The binder, a nanobody, covers a patch of strands and loops rich in arginine and threonine on a PC4 (transcriptional coactivator p15) C-terminal domain-containing protein from Pteriomorphia. All structures and binding effects described here are computed predictions, and none has been measured.

Target: MENARCNIELNNNRFVQAKEWKDQIRIDVREWELKDGKLIPTRKGISLSLNRWKLLTNSFDKLDQALAEQKDHSSHLGENVYSSVQARANCVNIRQYWLPPNETEVVPTRKGITLRPGEYAKLKDVV

Starting nanobody: QVQLVESGGGLVQPRGSLRLSCAASGFTVSYRDMSWYRQAPGKEREMVSTIIAYEDTTNYSDSVKGRFTISRDNAKNTVYLHMNSLKPEDTAVYYCNAFGLRNNPWGQGTQVTVSS

Structure prediction before any mutation:
Amino acid sequence: MENARCNIELNNNRFVQAKEWKDQIRIDVREWELKDGKLIPTRKGISLSLNRWKLLTNSFDKLDQALAEQKDHSSHLGENVYSSVQARANCVNIRQYWLPPNETEVVPTRKGITLRPGEYAKLKDVV
Amino acid sequence: QVQLVESGGGLVQPRGSLRLSCAASGFTVSYRDMSWYRQAPGKEREMVSTIIAYEDTTNYSDSVKGRFTISRDNAKNTVYLHMNSLKPEDTAVYYCNAFGLRNNPWGQGTQVTVSS
């Protein structure tokens, strides 16, 4: 049986990896750092269930439109995870959010990654 | 309550440098995308630079790219704009602002004047 792991570089030591976890496929999108000749994962990333990955790929047309029009956009991927375009930074963000005490709007958490347009284009090619 | 206080502006000669500060209270700057804007007389407010929540990802307008650097100091809950190689065209009132805050009024800003 072949290794189910897939490893695709998005640029700047950022990778999309398909990993098996407890008989389920997880898609990890993450920044790695080169340390002493070895790539080590960083905390800048997010692990998606296959269902959330499918929802992300379903949002690509809207994300593309938002980038082209330089307009903000957000798509909910379930469990407070969102894909979004932040026009002010010309980027695509895949990130978990939470609602802090005394806040009326969700805010981002550290669990996520922000992709520049070139990195996002490579992410779409993985499909 | 949310408050953003800009400071560090002043009169500077062309090719000079300034560091602007944006001290925040009522929220944590690292939780929000933070931006610098500027407004020259008779012009609309325009985005200058943005730093993304939790990340080192930044963006700059074409007019300032390579000359300005946005940064933040989470311990001081403060965002900076390091401005180098200043030009008369950079003369404006500079404001900082956070994305997604419900009551996010613009403050007084800080005046930057670049003269020959």
């Amino acid at each position: 049986m072949e290794n189910a792991r897939c490893n695709i570089e998005l640029n700047n030591n950022r990778f999309v990896q398909a990993k098996e976890w407890k008989d389920q496929i997880r898609i990890d999108v993450r920044e790695w750092e080169l340390k002493d000749g070895k790539l080590i994962p960083t905390r800048k990333g997010i692990s998606l269930s296959l269902n959330r990955w499918k929802l992300l790929t379903n949002s690509f047309d809207k994300l593309d439109q938002a980038l082209a029009e330089q307009k903000d956009h957000s798509s909910h991927l379930g469990e407070n995870v969102y894909s979004s375009v932040q026009a002010r930074a010309n980027c695509v963000n895949i990130r978990q959010y939470w609602l802090p005490p005394n806040e009326t709007e969700v805010v981002p958490t550290r669990k996520g990654i922000t992709l520049r347009p070139g990195e996002y284009a490579k992410l779409k090619d993985v499909v | 309550q949310v408050q953003l206080v800009e400071s560090g502006g002043g009169l500077v000669q062309p090719r000079g440098s300034l560091r602007l500060s944006c001290a925040a209270s009522g929220f944590t700057v690292s939780y929000r995308d933070m931006s610098w804007y500027r407004q020259a007389p008779g012009k609309e407010r325009e985005m200058v630079s943005t730093i993304i929540a939790y990340e080192d990802t930044t963006n700059y307008s074409d007019s300032v790219k390579g000359r300005f650097t946005i940064s933040r100091d989470n311990a001081k809950n403060t965002v900076y704009l390091h401005m180098n190689s200043l030009k008369p065209e950079d003369t404006a009132v500079y404001y900082c602002n956070a994305f997604g805050l419900r009551n996010n009024p613009w403050g007084q800003g800080t005046q930057v004047t670049v003269s020959s």

Numbering is sequential along each chain and follows no antibody scheme. At the start, the binder's CDR2 lies along the target from Arg88 to Cys91 and from Pro108 to Thr114, while CDR1 and CDR3 also reach Arg88. Each mutant is made from the running best and compared with it.

## G100S

The binder's Gly100, in CDR3, only grazes the target's Glu105. Serine here is expected to reduce affinity sharply. The mutant cannot be placed on the target with confidence, so its contacts are unknown. The loop may need glycine's backbone freedom or lack room for a side chain.

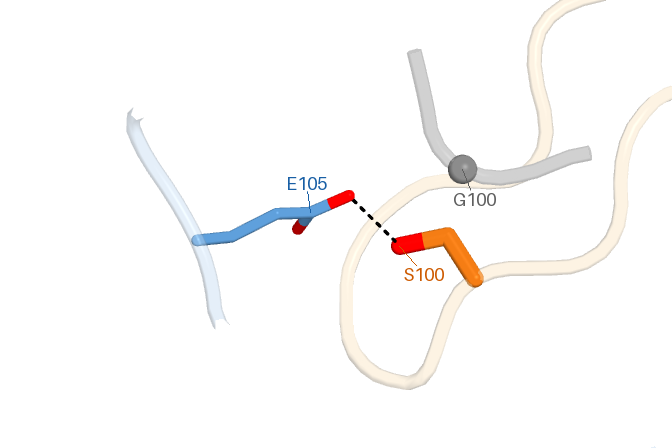
G100S near the target's Glu105, with the old side chain in gray, the new one in orange and target residues in blue. Dashes in these pictures mark polar contacts in a single prediction; the description keeps to bonds found in a majority of the models.

## S35T

This edit adds a methyl group to Ser35, a CDR1 residue in faint contact with the target's Arg88. Predicted affinity is essentially unchanged, and the edit is not kept. Threonine brushes Arg88 just as lightly, so the methyl seems tolerated but unused.

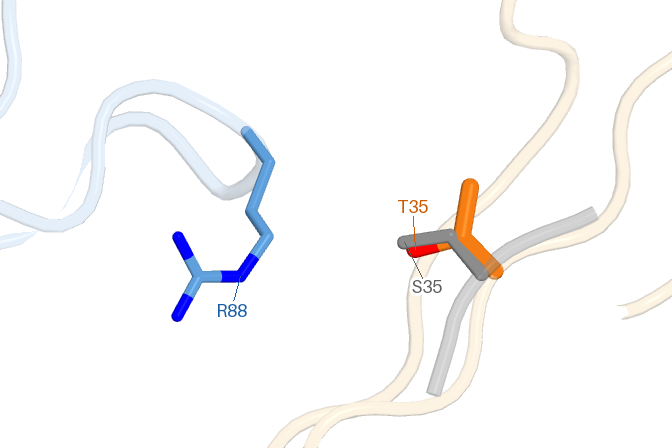
S35T beside the target's Arg88.

## F99R

Phe99 in CDR3 rests against the target's Arg88. With arginine in its place, expected affinity stays about level, and Phe99 remains. Arg99 forms a salt bridge with the target's Asp72, and the binder's Tyr37 gains a hydrogen bond to Arg88. However, the binder's Asp33 loses its packing and salt bridge with Arg88, so the changes plausibly cancel.

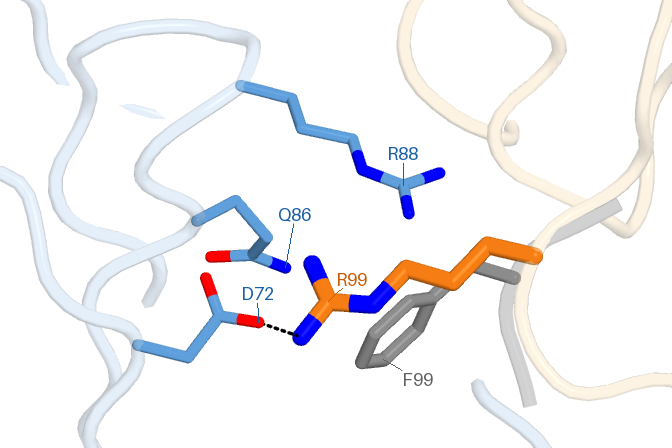
F99R with the target's Asp72, Gln86 and Arg88.

## S35K

The binder's Ser35, at the edge of the target's Arg88, now becomes lysine. The result is a large predicted loss, and no reliable bound arrangement emerges. A long, positive side chain probably crowds or repels Arg88, which the small, neutral serine and threonine would not do.

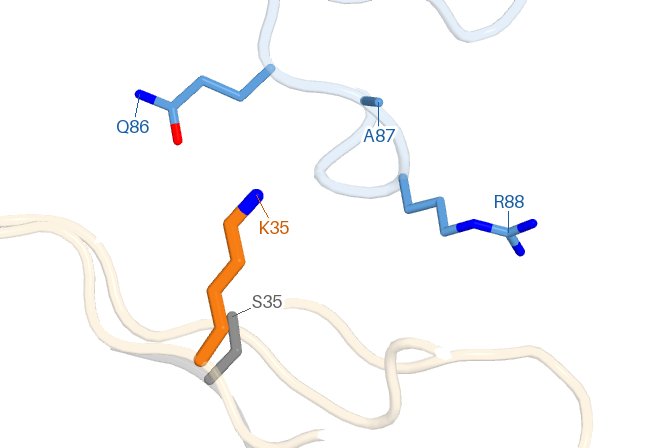
S35K with the target's Gln86, Ala87 and Arg88.

## F99W

Tryptophan replaces the binder's Phe99, whose ring lies against the target's Arg88. The edit is expected to enhance affinity, and this mutant becomes the running best. Trp99 keeps the contact, and the binder's framework residue Met47 now also meets Arg88. The broader, electron-rich indole is likely a better partner for arginine's flat, positive end.

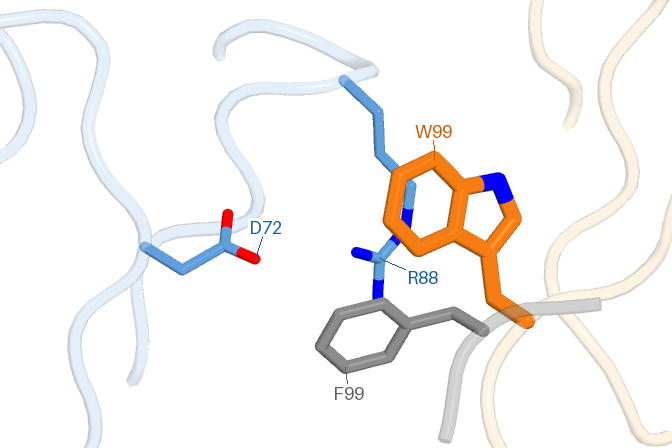
F99W with the target's Asp72 and Arg88.

## T50V

In the running best, CDR2's Thr50 sits against the target's Arg88 and hydrogen-bonds to its backbone. Valine, similar in shape but without a hydroxyl, brings a predicted loss and is set aside. It touches Arg88 and Ala89 but cannot make the hydrogen bond. Elsewhere, the binder's Ile52 loses the target's Cys91, while Asp33 gains a hydrogen bond to the target's Gln86. The missing hydroxyl may be the main cost.

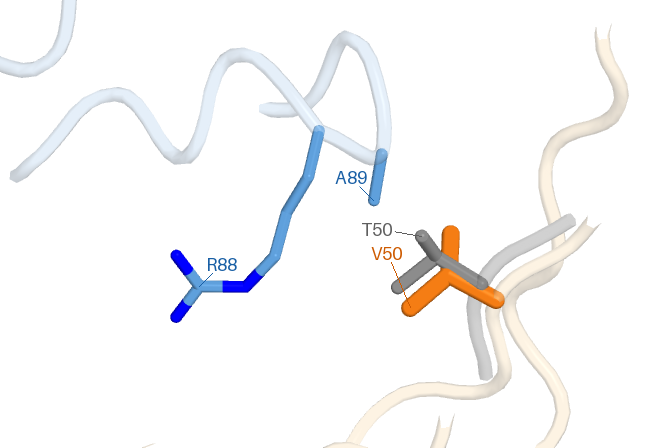
T50V with the target's Arg88 and Ala89.

## E55S

Glu55 in CDR2 forms salt bridges with the target's Arg14 and Arg95, lies against Ile113 and Thr114, and hydrogen-bonds to Thr114's side chain and backbone. Shortening it to serine gives a predicted gain, and the running best now carries F99W+E55S.

Ser55 only skims Thr114, while the binder's Thr57 newly reaches the target's Cys91. The contacts alone do not explain the gain. Perhaps a small residue lets the loop settle more comfortably, or glutamate's bonds did not repay the cost of stripping water from its charge.

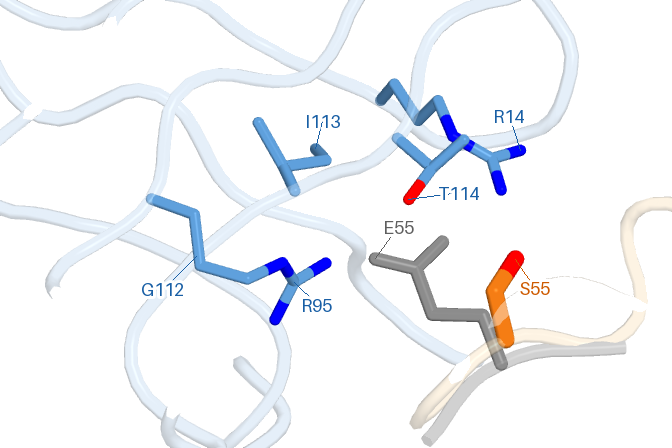
E55S with the target's Arg14, Arg95, Ile113 and Thr114.

## W99F

This edit returns the binder's Trp99, which leans on the target's Arg88, to phenylalanine, now with Ser55 present. Affinity is expected to fall, so Trp99 stays. Phenylalanine still meets Arg88, suggesting that the larger ring makes a better version of the same contact with either residue at position 55.

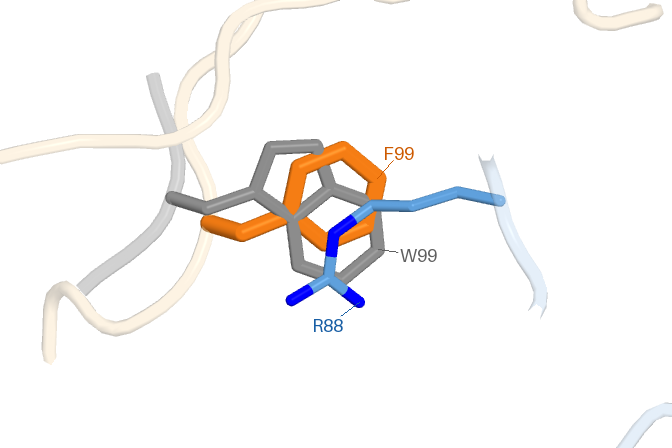
W99F beside the target's Arg88.

## T57S

Thr57 in CDR2 nestles against the target's Cys91 and Thr114. Removing its methyl group yields a predicted loss, and the edit is dropped. Ser57 no longer reaches Cys91 and is left with a faint touch on Thr114. Nonpolar bulk appears to matter at this spot.

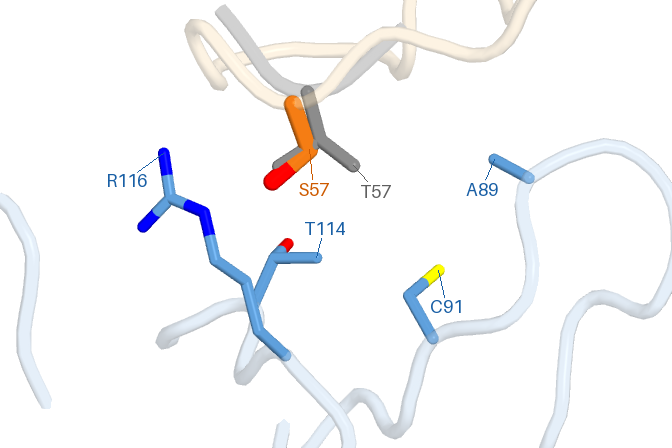
T57S with the target's Ala89, Cys91, Thr114 and Arg116.

## D33H

Asp33 in CDR1 lies against the target's Arg88 and forms a salt bridge with it. Histidine is expected to reduce affinity greatly and is not adopted. His33 makes only glancing contact with the target's Gln86 and Pro108. The binder's Met47 and Thr50 lose their packing against Arg88, and Tyr54 loses its hydrogen bond to the Pro108 backbone.

New contacts, from the binder's Tyr37 to Arg88 and Trp99 to Gln86, do not compensate. The negative charge probably helps hold Arg88 among its binder partners.

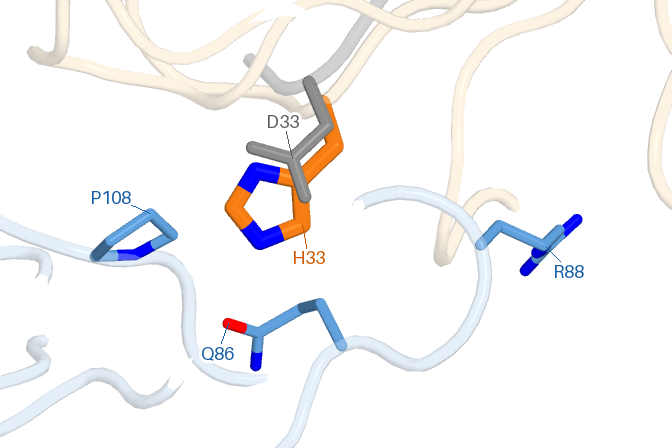
D33H with the target's Gln86, Arg88 and Pro108.

## D33N

Asparagine keeps the size of the binder's Asp33, the salt-bridge partner of the target's Arg88, but removes its charge. A large predicted loss follows, and Asp33 stays. Asn33 just brushes the target's Gln86, and a new hydrogen bond from the binder's Thr58 backbone to the target's Arg116 is no substitute. Since both replacements lose Arg88, charge is a likelier explanation than size.

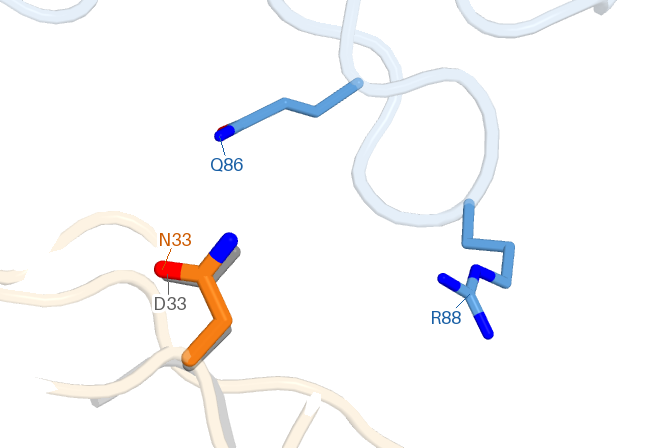
D33N with the target's Gln86 and Arg88.

## G100L

In the running best, the binder's Gly100 has no lasting contact with the target. Leucine here is expected to reduce affinity severely, and the modelled complex is too uncertain to interpret. With serine also costly, glycine's role may be to let CDR3 take the shape that presents neighbouring residue 99.

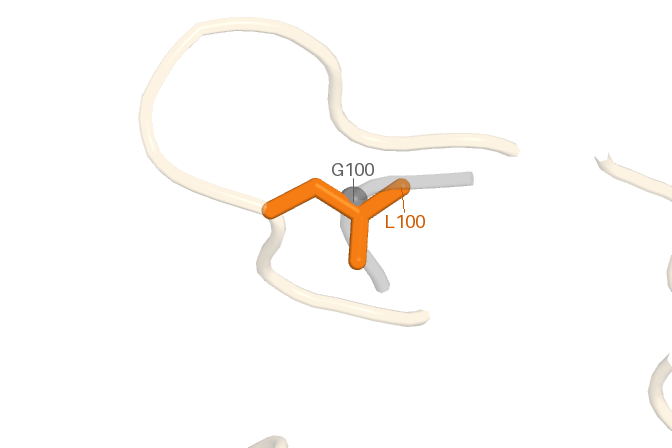
G100L, with no target residue near enough to be drawn.

## R32K

Arg32 in CDR1 rests on the target's Val107. Lysine makes no appreciable difference to predicted affinity, and the running best is unchanged. Lys32 has no stable target contact, but the binder's Tyr31 takes over at Val107. The binder's Ser55 also gains a hydrogen bond to the target's Thr114, while Tyr54 loses its bond to the Pro108 backbone. These exchanges seem to balance.

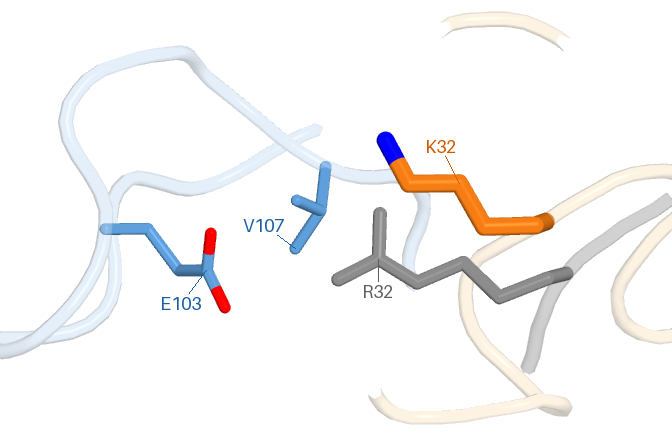
R32K with the target's Glu103 and Val107.

## S55Y

The binder's Ser55, in light contact with the target's Thr114, becomes tyrosine. The predicted loss is large, so serine is retained. Tyr55 presses against the target's Lys44, Ile113 and Thr114 and hydrogen-bonds to the Gly112 backbone, but the binder's Thr57 loses Cys91. That contact was also absent with glutamate, suggesting that larger residues at position 55 keep CDR2 from seating well, whatever contacts they add.

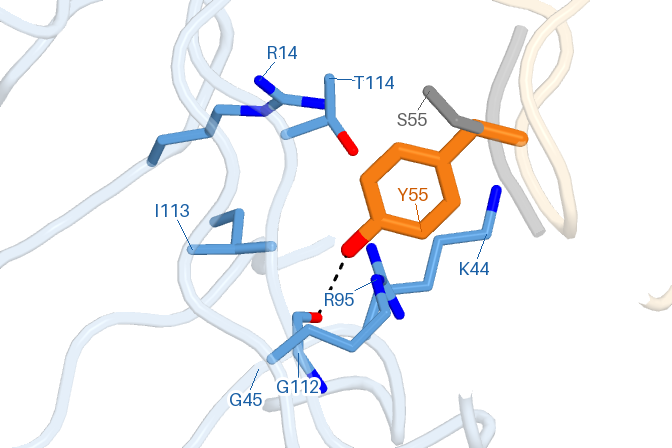
S55Y with the target's Lys44, Gly112, Ile113 and Thr114.

## T57I

Isoleucine replaces the binder's Thr57, which sits against the target's Cys91 and Thr114. This is expected to enhance affinity, and the mutant becomes the running best. Ile57 keeps both contacts and extends to the target's Arg116. The order from serine through threonine to isoleucine suggests that this site rewards nonpolar bulk and does not need a hydroxyl.

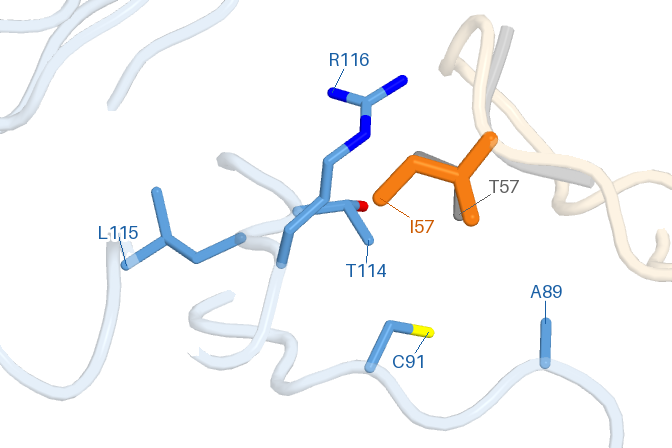
T57I with the target's Ala89, Cys91, Thr114, Leu115 and Arg116.

## What the target favors

The best design overall carries F99W+E55S+T57I. It shows a large predicted gain over the start, and its interface is modelled with confidence.

Final nanobody: QVQLVESGGGLVQPRGSLRLSCAASGFTVSYRDMSWYRQAPGKEREMVSTIIAYSDITNYSDSVKGRFTISRDNAKNTVYLHMNSLKPEDTAVYYCNAWGLRNNPWGQGTQVTVSS

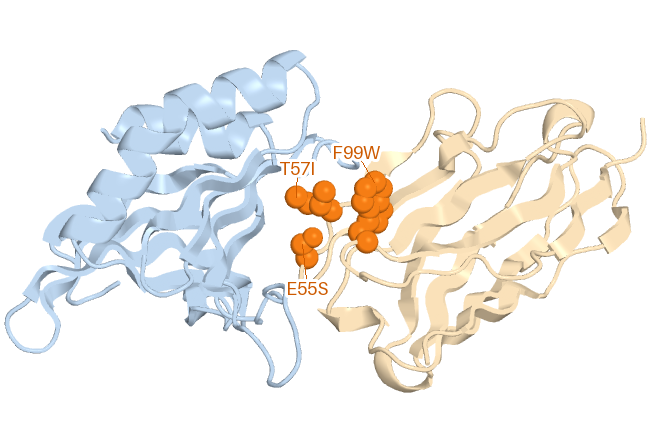
The final complex, with the target in pale blue, the binder in pale orange and side chains that differ from the start as orange spheres.

The predictions favor a binder that surrounds the target's Arg88. This takes a negative charge at binder position 33, a large aromatic ring at 99 and preferably threonine at 50, with Met47 alongside and Asn59 bonding to the Arg88 backbone.

Along CDR2, they favor a small residue at 55 and a branched, nonpolar one at 57, facing the target's Cys91, Thr114 and Arg116. The final model also has binder Ile52 against Ala89 and Cys91, Tyr54 against Arg95 and Pro108 to Arg110, Asp56 paired with Arg116, and Arg102 bonded to Thr104, though these binder positions were not varied.

The predictions argue against neutralizing the binder's Asp33, replacing Gly100, or putting lysine at 35, a bulky residue at 55 or serine at 57. As position 55 shows, more contacts from one side chain need not mean higher predicted affinity.